# Fitting a minibinder to a cation transporter dimerization domain

A proline in a loop, flanked by a histidine and an aspartate, is the landmark of this site, which is otherwise built from helices. The target is a cation transporter dimerization domain-containing protein from uncultured Pseudoalteromonas sp., and the binder has 88 residues. All structures and binding effects described here are computed, not measured.

Target: LMDKELPDEEKQSIFDIAKMHPDVHGVHGIRTRQGGKIKFIQMHLELDDDLSLIRAHNVADEVEKMIVDCFESEVDILIHLDPLSVVVKH

Starting binder: MSERYIRRFFRFMREFIKNYYRLLYKYELGSETAKREFRDFLEYMKEKLEELLRELNEEDDDSAESRRLRMLIKAFIRLLDYLLDRIN

Binder helix 1 lies against the target's M20, P22, D23 and R55. Helix 3 runs from the target's S13 and D16, across I17 and M66, to E62 and N58. Each candidate makes one or more replacements in the parent, the best binder so far.

## 1. Y20F

The Y20F candidate is predicted to engage the target less strongly than the parent. The helix 1 ring still touches the target's P22 and R55, but without its hydroxyl it cannot hydrogen-bond to R55, which probably explains the drop.

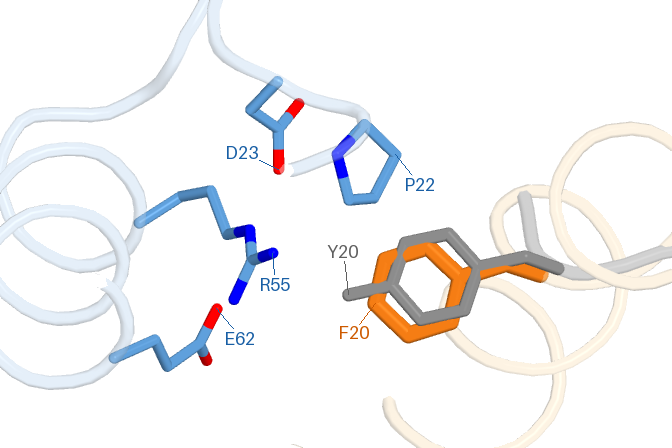
Y20F, with the old side chain gray, the new one orange, and target P22, D23, R55 and E62 blue. In every panel, a dashed line is a polar contact in that particular model; some don't hold up in repeat predictions, and the text doesn't count them.

## 2. F76L

With F76L, predicted binding is up. On helix 3, phenylalanine rests against the target's M20, whereas leucine only grazes it. The smaller residue may let the binder settle differently: its Y20 takes over from Y21 in hydrogen-bonding to target D23, and its R78 reaches the backbone of target D69. This becomes the parent.

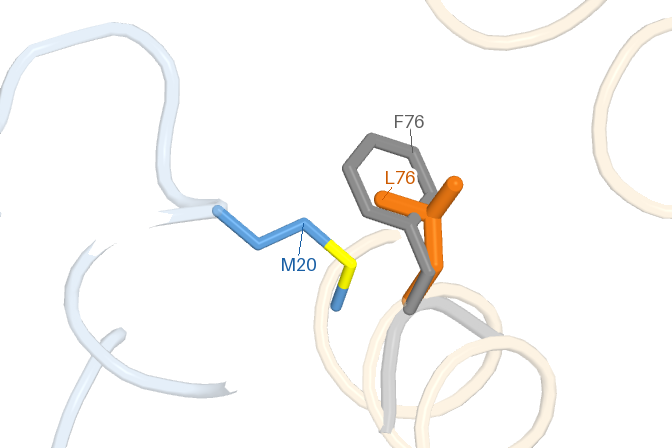
F76L beside target M20.

## 3. Y21H

Y21H pushes modelled binding upward. The helix 1 tyrosine hydrogen-bonds to the backbone of target P22; histidine stays against that proline but bonds to target D23, while binder Y20 lets go of it. A shorter polar ring seems to suit this loop, and we carry it forward.

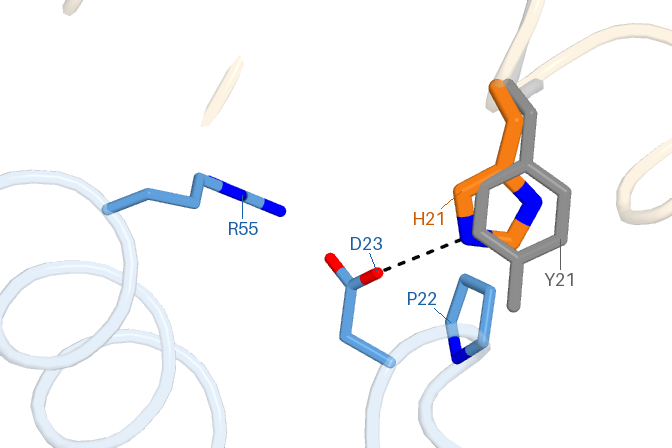
Y21H with target P22, D23 and R55.

## 4. H21R, E28L, L79M and L83H

Together, H21R, E28L, L79M and L83H are predicted to weaken binding. Binder R21 forms salt bridges with target D23 and D48 but leaves P22, and L28 makes no lasting contact. On helix 3, M79 trades target E62 for P22, and H83 hydrogen-bonds to E62. Binder R86 meanwhile loses E62 and N58, a plausible cost, though no replacement can be singled out.

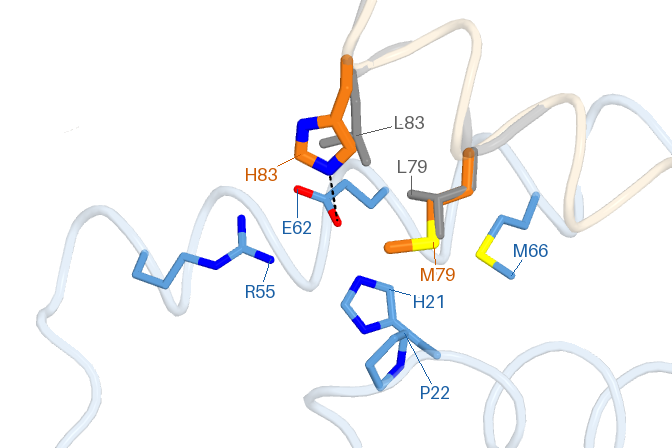
L79M and L83H with target H21, P22, R55, E62 and M66.

## 5. R86L

The R86L candidate holds the target less strongly than the parent in the model. Near the end of helix 3, arginine lies against target N58 and pairs with E62; leucine merely brushes E62. That salt bridge appears worth the arginine's closeness to the like-charged target R55.

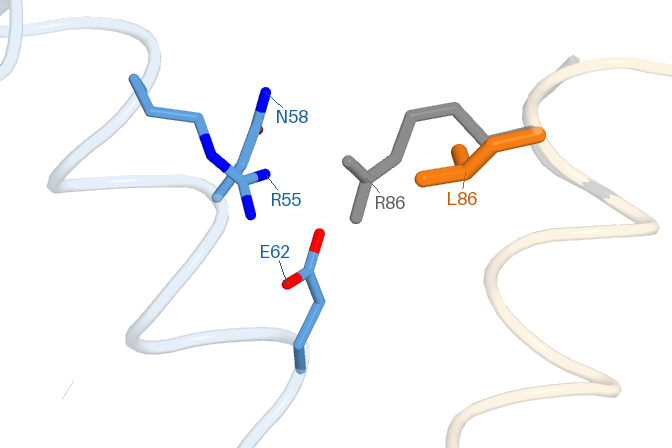
R86L with target R55, N58 and E62.

## 6. A75R

For A75R, predicted binding is sharply down. The helix 3 alanine sits against the target's I17 and M66, and with arginine there the binder has no reliable placement. A long, charged side chain probably cannot fit this hydrophobic spot.

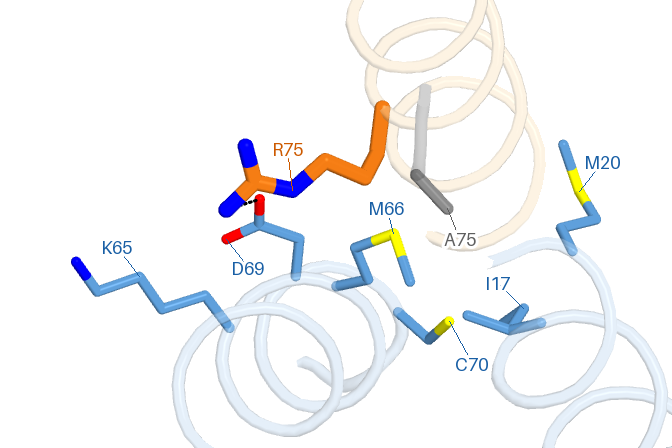
A75R with target I17, M20, K65, M66, D69 and C70.

## 7. L24F, E28I, R68E and R86Y

Combining L24F, E28I, R68E and R86Y drives computed binding far downward. No trustworthy complex emerges, so we can only reason from the parent, where binder L24 and, faintly, E28 touch target R55. Removing the binder's R68 and R86 eliminates salt bridges to target D16 and E62, and E68 would face a like charge. Any of these could contribute.

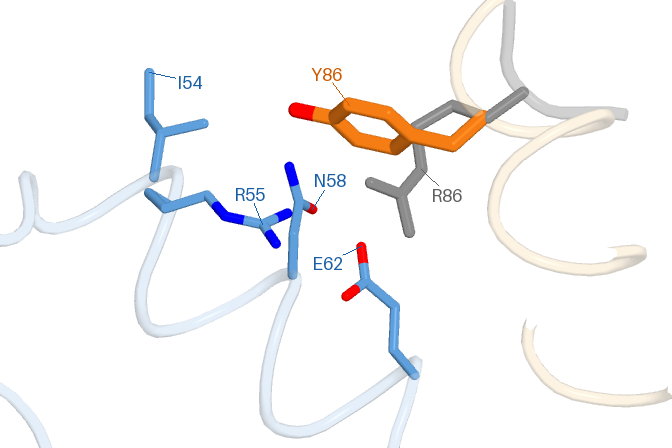
R86Y with target I54, R55, N58 and E62, the candidate laid onto the parent's pose.

## 8. I17L, R78V, Y82R and R86K

I17L, R78V, Y82R and R86K are together predicted to leave binding about unchanged. Binder L17 now reaches target P22, and V78 lies against K65, M66 and D69. Binder R82 gives up the tyrosine's contact with target E62 but pairs with D61, while K86 keeps the E62 salt bridge. Gains and losses may cancel, and the parent stays.

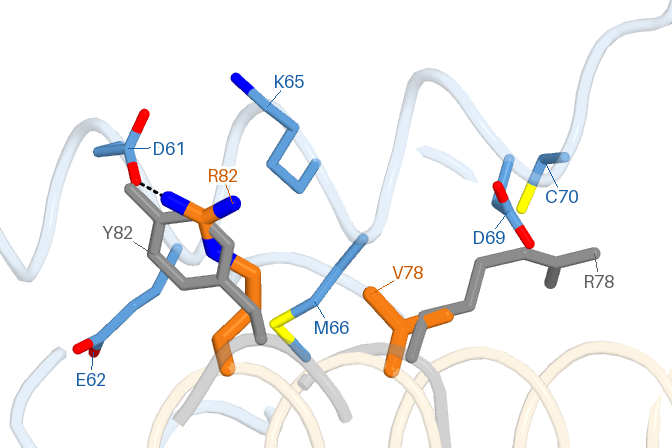
R78V and Y82R with target D61, E62, K65, M66, D69 and C70.

## 9. L72Y, A75I, R78E and L83Y

With L72Y, A75I, R78E and L83Y, all on helix 3, the binder is expected to engage far less strongly. The tyrosines add hydrogen bonds, Y72 to target D16 and Y83 to target H21 and E62. However, binder E78 brings negative charge near target D69, I75 adds bulk against I17 and M66, and binder R68 loses its salt bridge. Repulsion and crowding are both plausible causes.

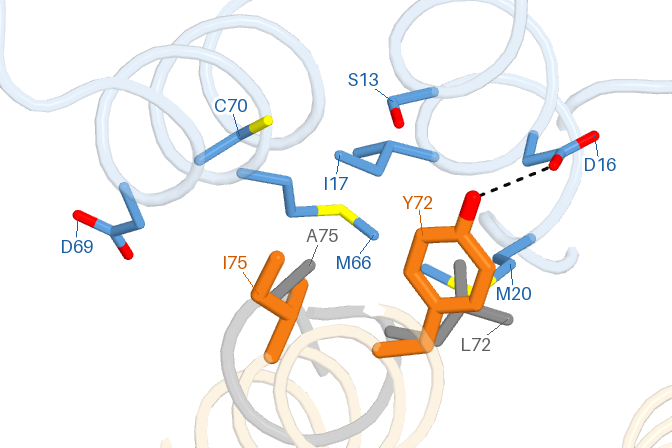
L72Y and A75I with target S13, D16, I17, M20, M66, D69 and C70.

## 10. I17N, R68N, K74I and R78S

For I17N, R68N, K74I and R78S together, modelled binding is up. Binder N17 only skims target P22. On helix 3, N68 swaps the salt bridge with target D16 for hydrogen bonds to S13 and D16, and I74 meets C70 where lysine had no stable partner. Binder S78 hydrogen-bonds to target D69 and the K65 backbone, and R67 now pairs with target E9.

Shorter, uncharged side chains may let the helix seat better, but the credit belongs to the set. All four pass into the new parent.

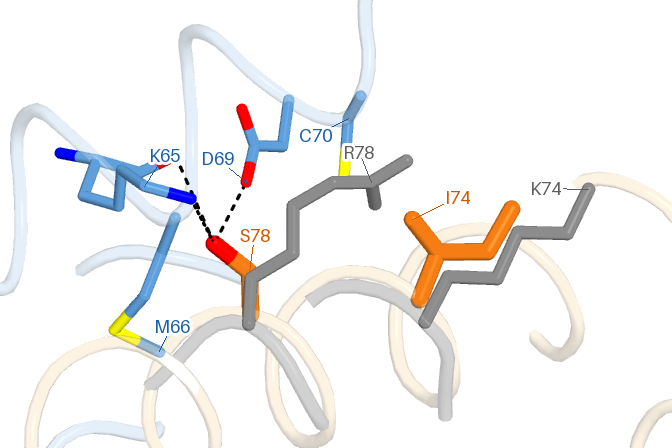
R78S and K74I with target K65, M66, D69 and C70.

## 11. E3R, F10L, S78R and L79F

E3R, F10L, S78R and L79F push predicted binding downward. Binder positions 3 and 10 make no sustained target contact before or after. Binder R78 pairs with target D69 but loses the K65 backbone bond, and F79 adds P22 to the leucine's contacts. Extra bulk on helix 3 may be responsible, though the contacts do not settle it.

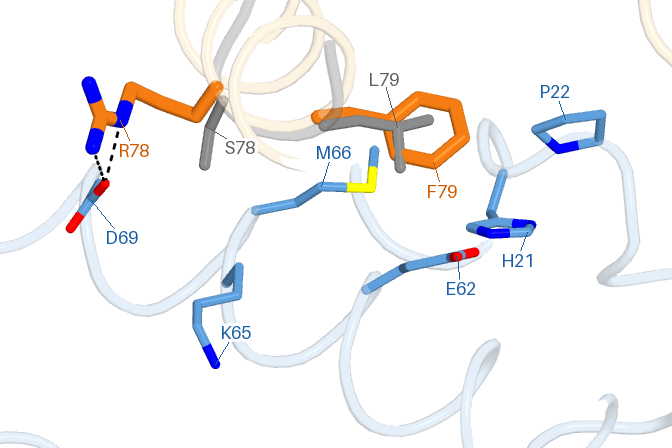
L79F and S78R with target H21, P22, E62, K65, M66 and D69.

## 12. A64H

A64H is predicted to leave binding essentially where it was. The helix 3 alanine scarcely reaches target E9, whereas histidine touches it and forms a hydrogen bond. At the rim, competing water may make such a bond worth little, and we keep alanine.

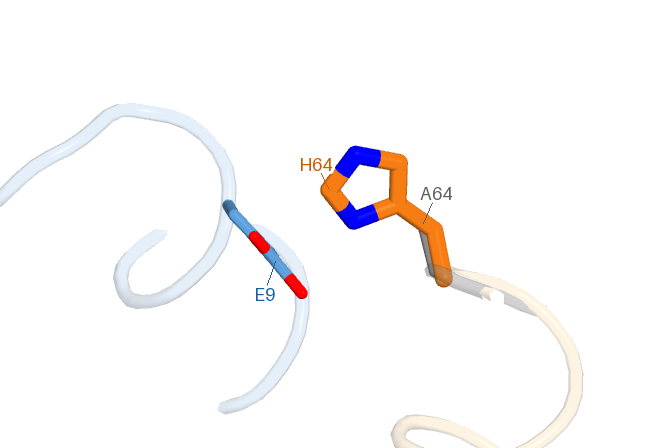
A64H beside target E9.

## 13. M13V, N17W, A75V and L79N

The candidate with M13V, N17W, A75V and L79N is modelled as binding far less strongly than the parent. It has no dependable docked position. The changes shorten the binder residue touching target M20, put a large ring near P22, add bulk against I17 and M66, and make a hydrophobic contact with M66 polar. Their effects cannot be separated here.

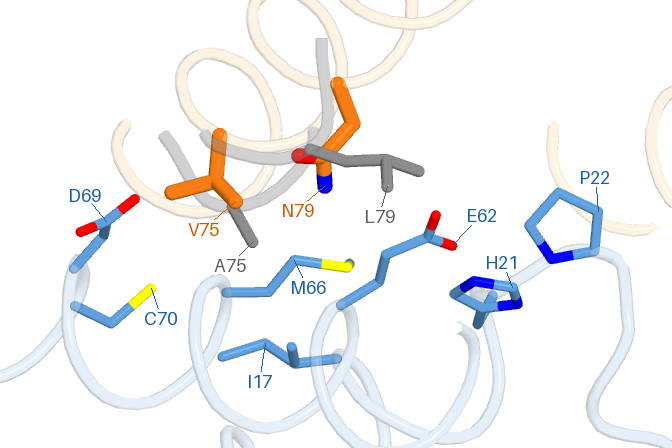
A75V and L79N with target I17, H21, P22, E62, M66, D69 and C70.

## 14. R86K

With R86K, computed binding is flat. Lysine only just reaches target N58 and E62, without the arginine's salt bridge. Since leucine fared worse here in an earlier parent, positive charge near E62 may matter more than a well-formed pair. Arginine stays.

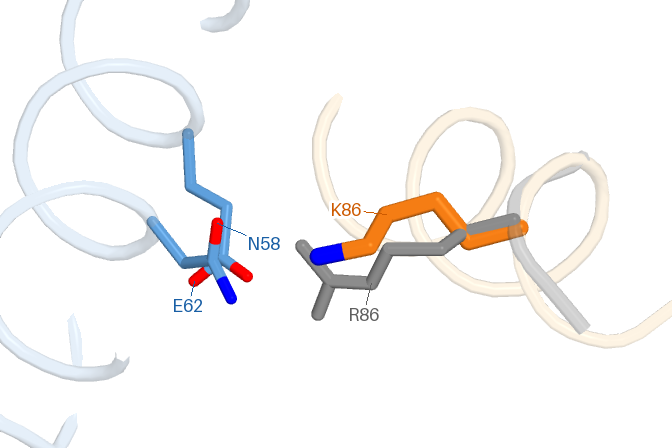
R86K with target N58 and E62.

## 15. M71V, L72F, I74S and Y82Q

M71V, L72F, I74S and Y82Q send predicted binding steeply downward. The complex is too uncertain to read. In the parent, binder M71, L72 and I74 between them cover target I17, M20 and C70, while Y82 lies along E62 and K65. Reshaping so much of helix 3 probably spoils the fit.

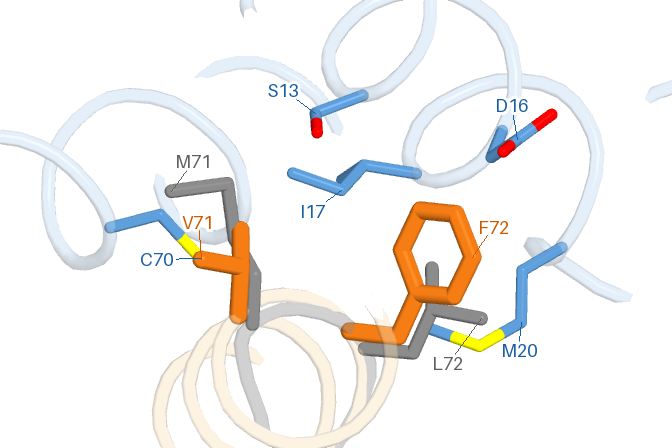
L72F and M71V with target S13, D16, I17, M20 and C70, the candidate laid onto the parent's pose.

## 16. R67K

R67K is predicted to make little difference to binding. The helix 3 lysine drops the arginine's salt bridge with target E9, and binder N68 loses its bond to S13. As with A64H, contact with E9 seems to count for little. The parent is retained.

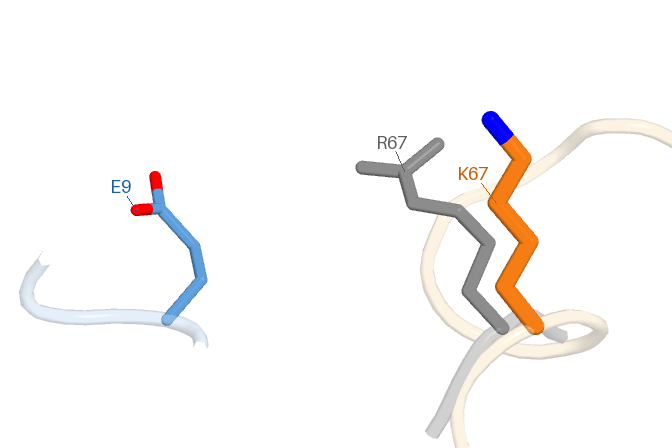
R67K beside target E9.

## 17. A75V

The A75V candidate is expected to engage the target far less strongly than the parent. Valine touches the same target residues as alanine, I17 and M66, but binder F9, R67 and N68 lose contacts with target M20, E9 and S13, respectively. The branched side chain probably props helix 3 away from the surface. Crowding would also fit the arginine and isoleucine results here, and this replacement could alone account for much of candidate 13's decline.

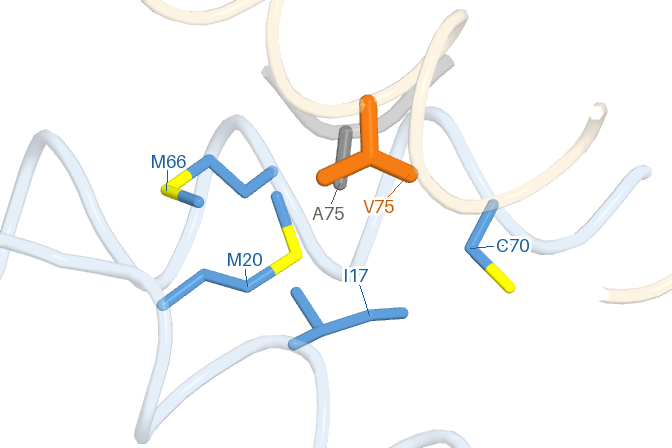
A75V with target I17, M20, M66 and C70.

## 18. S78V

For S78V, modelled binding is about level. Valine gives up the serine's hydrogen bonds to target D69 and the K65 backbone, and instead rests against K65, M66 and D69. Those bonds therefore look replaceable, and compactness may matter more. Serine stays.

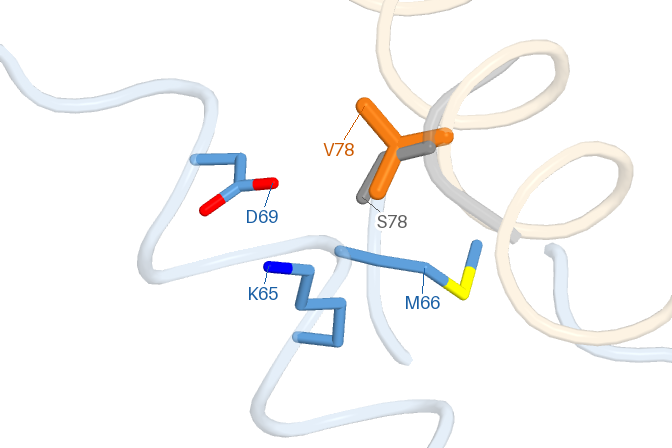
S78V with target K65, M66 and D69.

## What the target asks of a binder

The best design is candidate 10, carrying I17N, Y21H, R68N, K74I, F76L and R78S. It is predicted to bind far better than the starting design, with a confidently modelled interface.

Final binder: MSERYIRRFFRFMREFNKNYHRLLYKYELGSETAKREFRDFLEYMKEKLEELLRELNEEDDDSAESRNLRMLIIALISLLDYLLDRIN

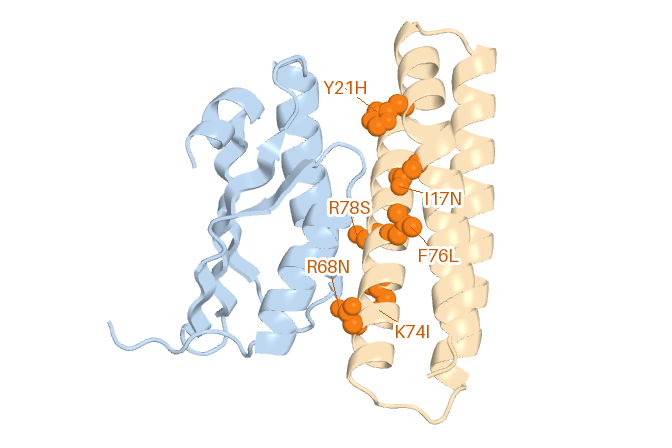
The final complex, with the target pale blue, the binder pale orange, and side chains that differ from the start as orange spheres.

The predictions favor a close hydrophobic fit between helix 3 and the target's I17, M20, M66 and C70. Alanine at binder position 75 is the clearest requirement, surrounded by M71, L72, I74 and L79, although those neighbors were only varied in groups. At 76, leucine is preferred to phenylalanine.

Around the target's P22 loop, the models favor tyrosine at binder position 20 and histidine at 21, the latter bonding to target D23. Along helix 3 they favor serine or valine at 78 and arginine or lysine at 86, facing target E62. Asparagine at binder position 68, beside target S13 and D16, is supported only as part of a set.

The predictions argue against enlarging binder position 75, removing the hydroxyl at 20 or making 86 hydrophobic. Acids facing target D16 or D69 also look unwise, though they appeared only in combinations. Extra contacts with target E9 bring little predicted return.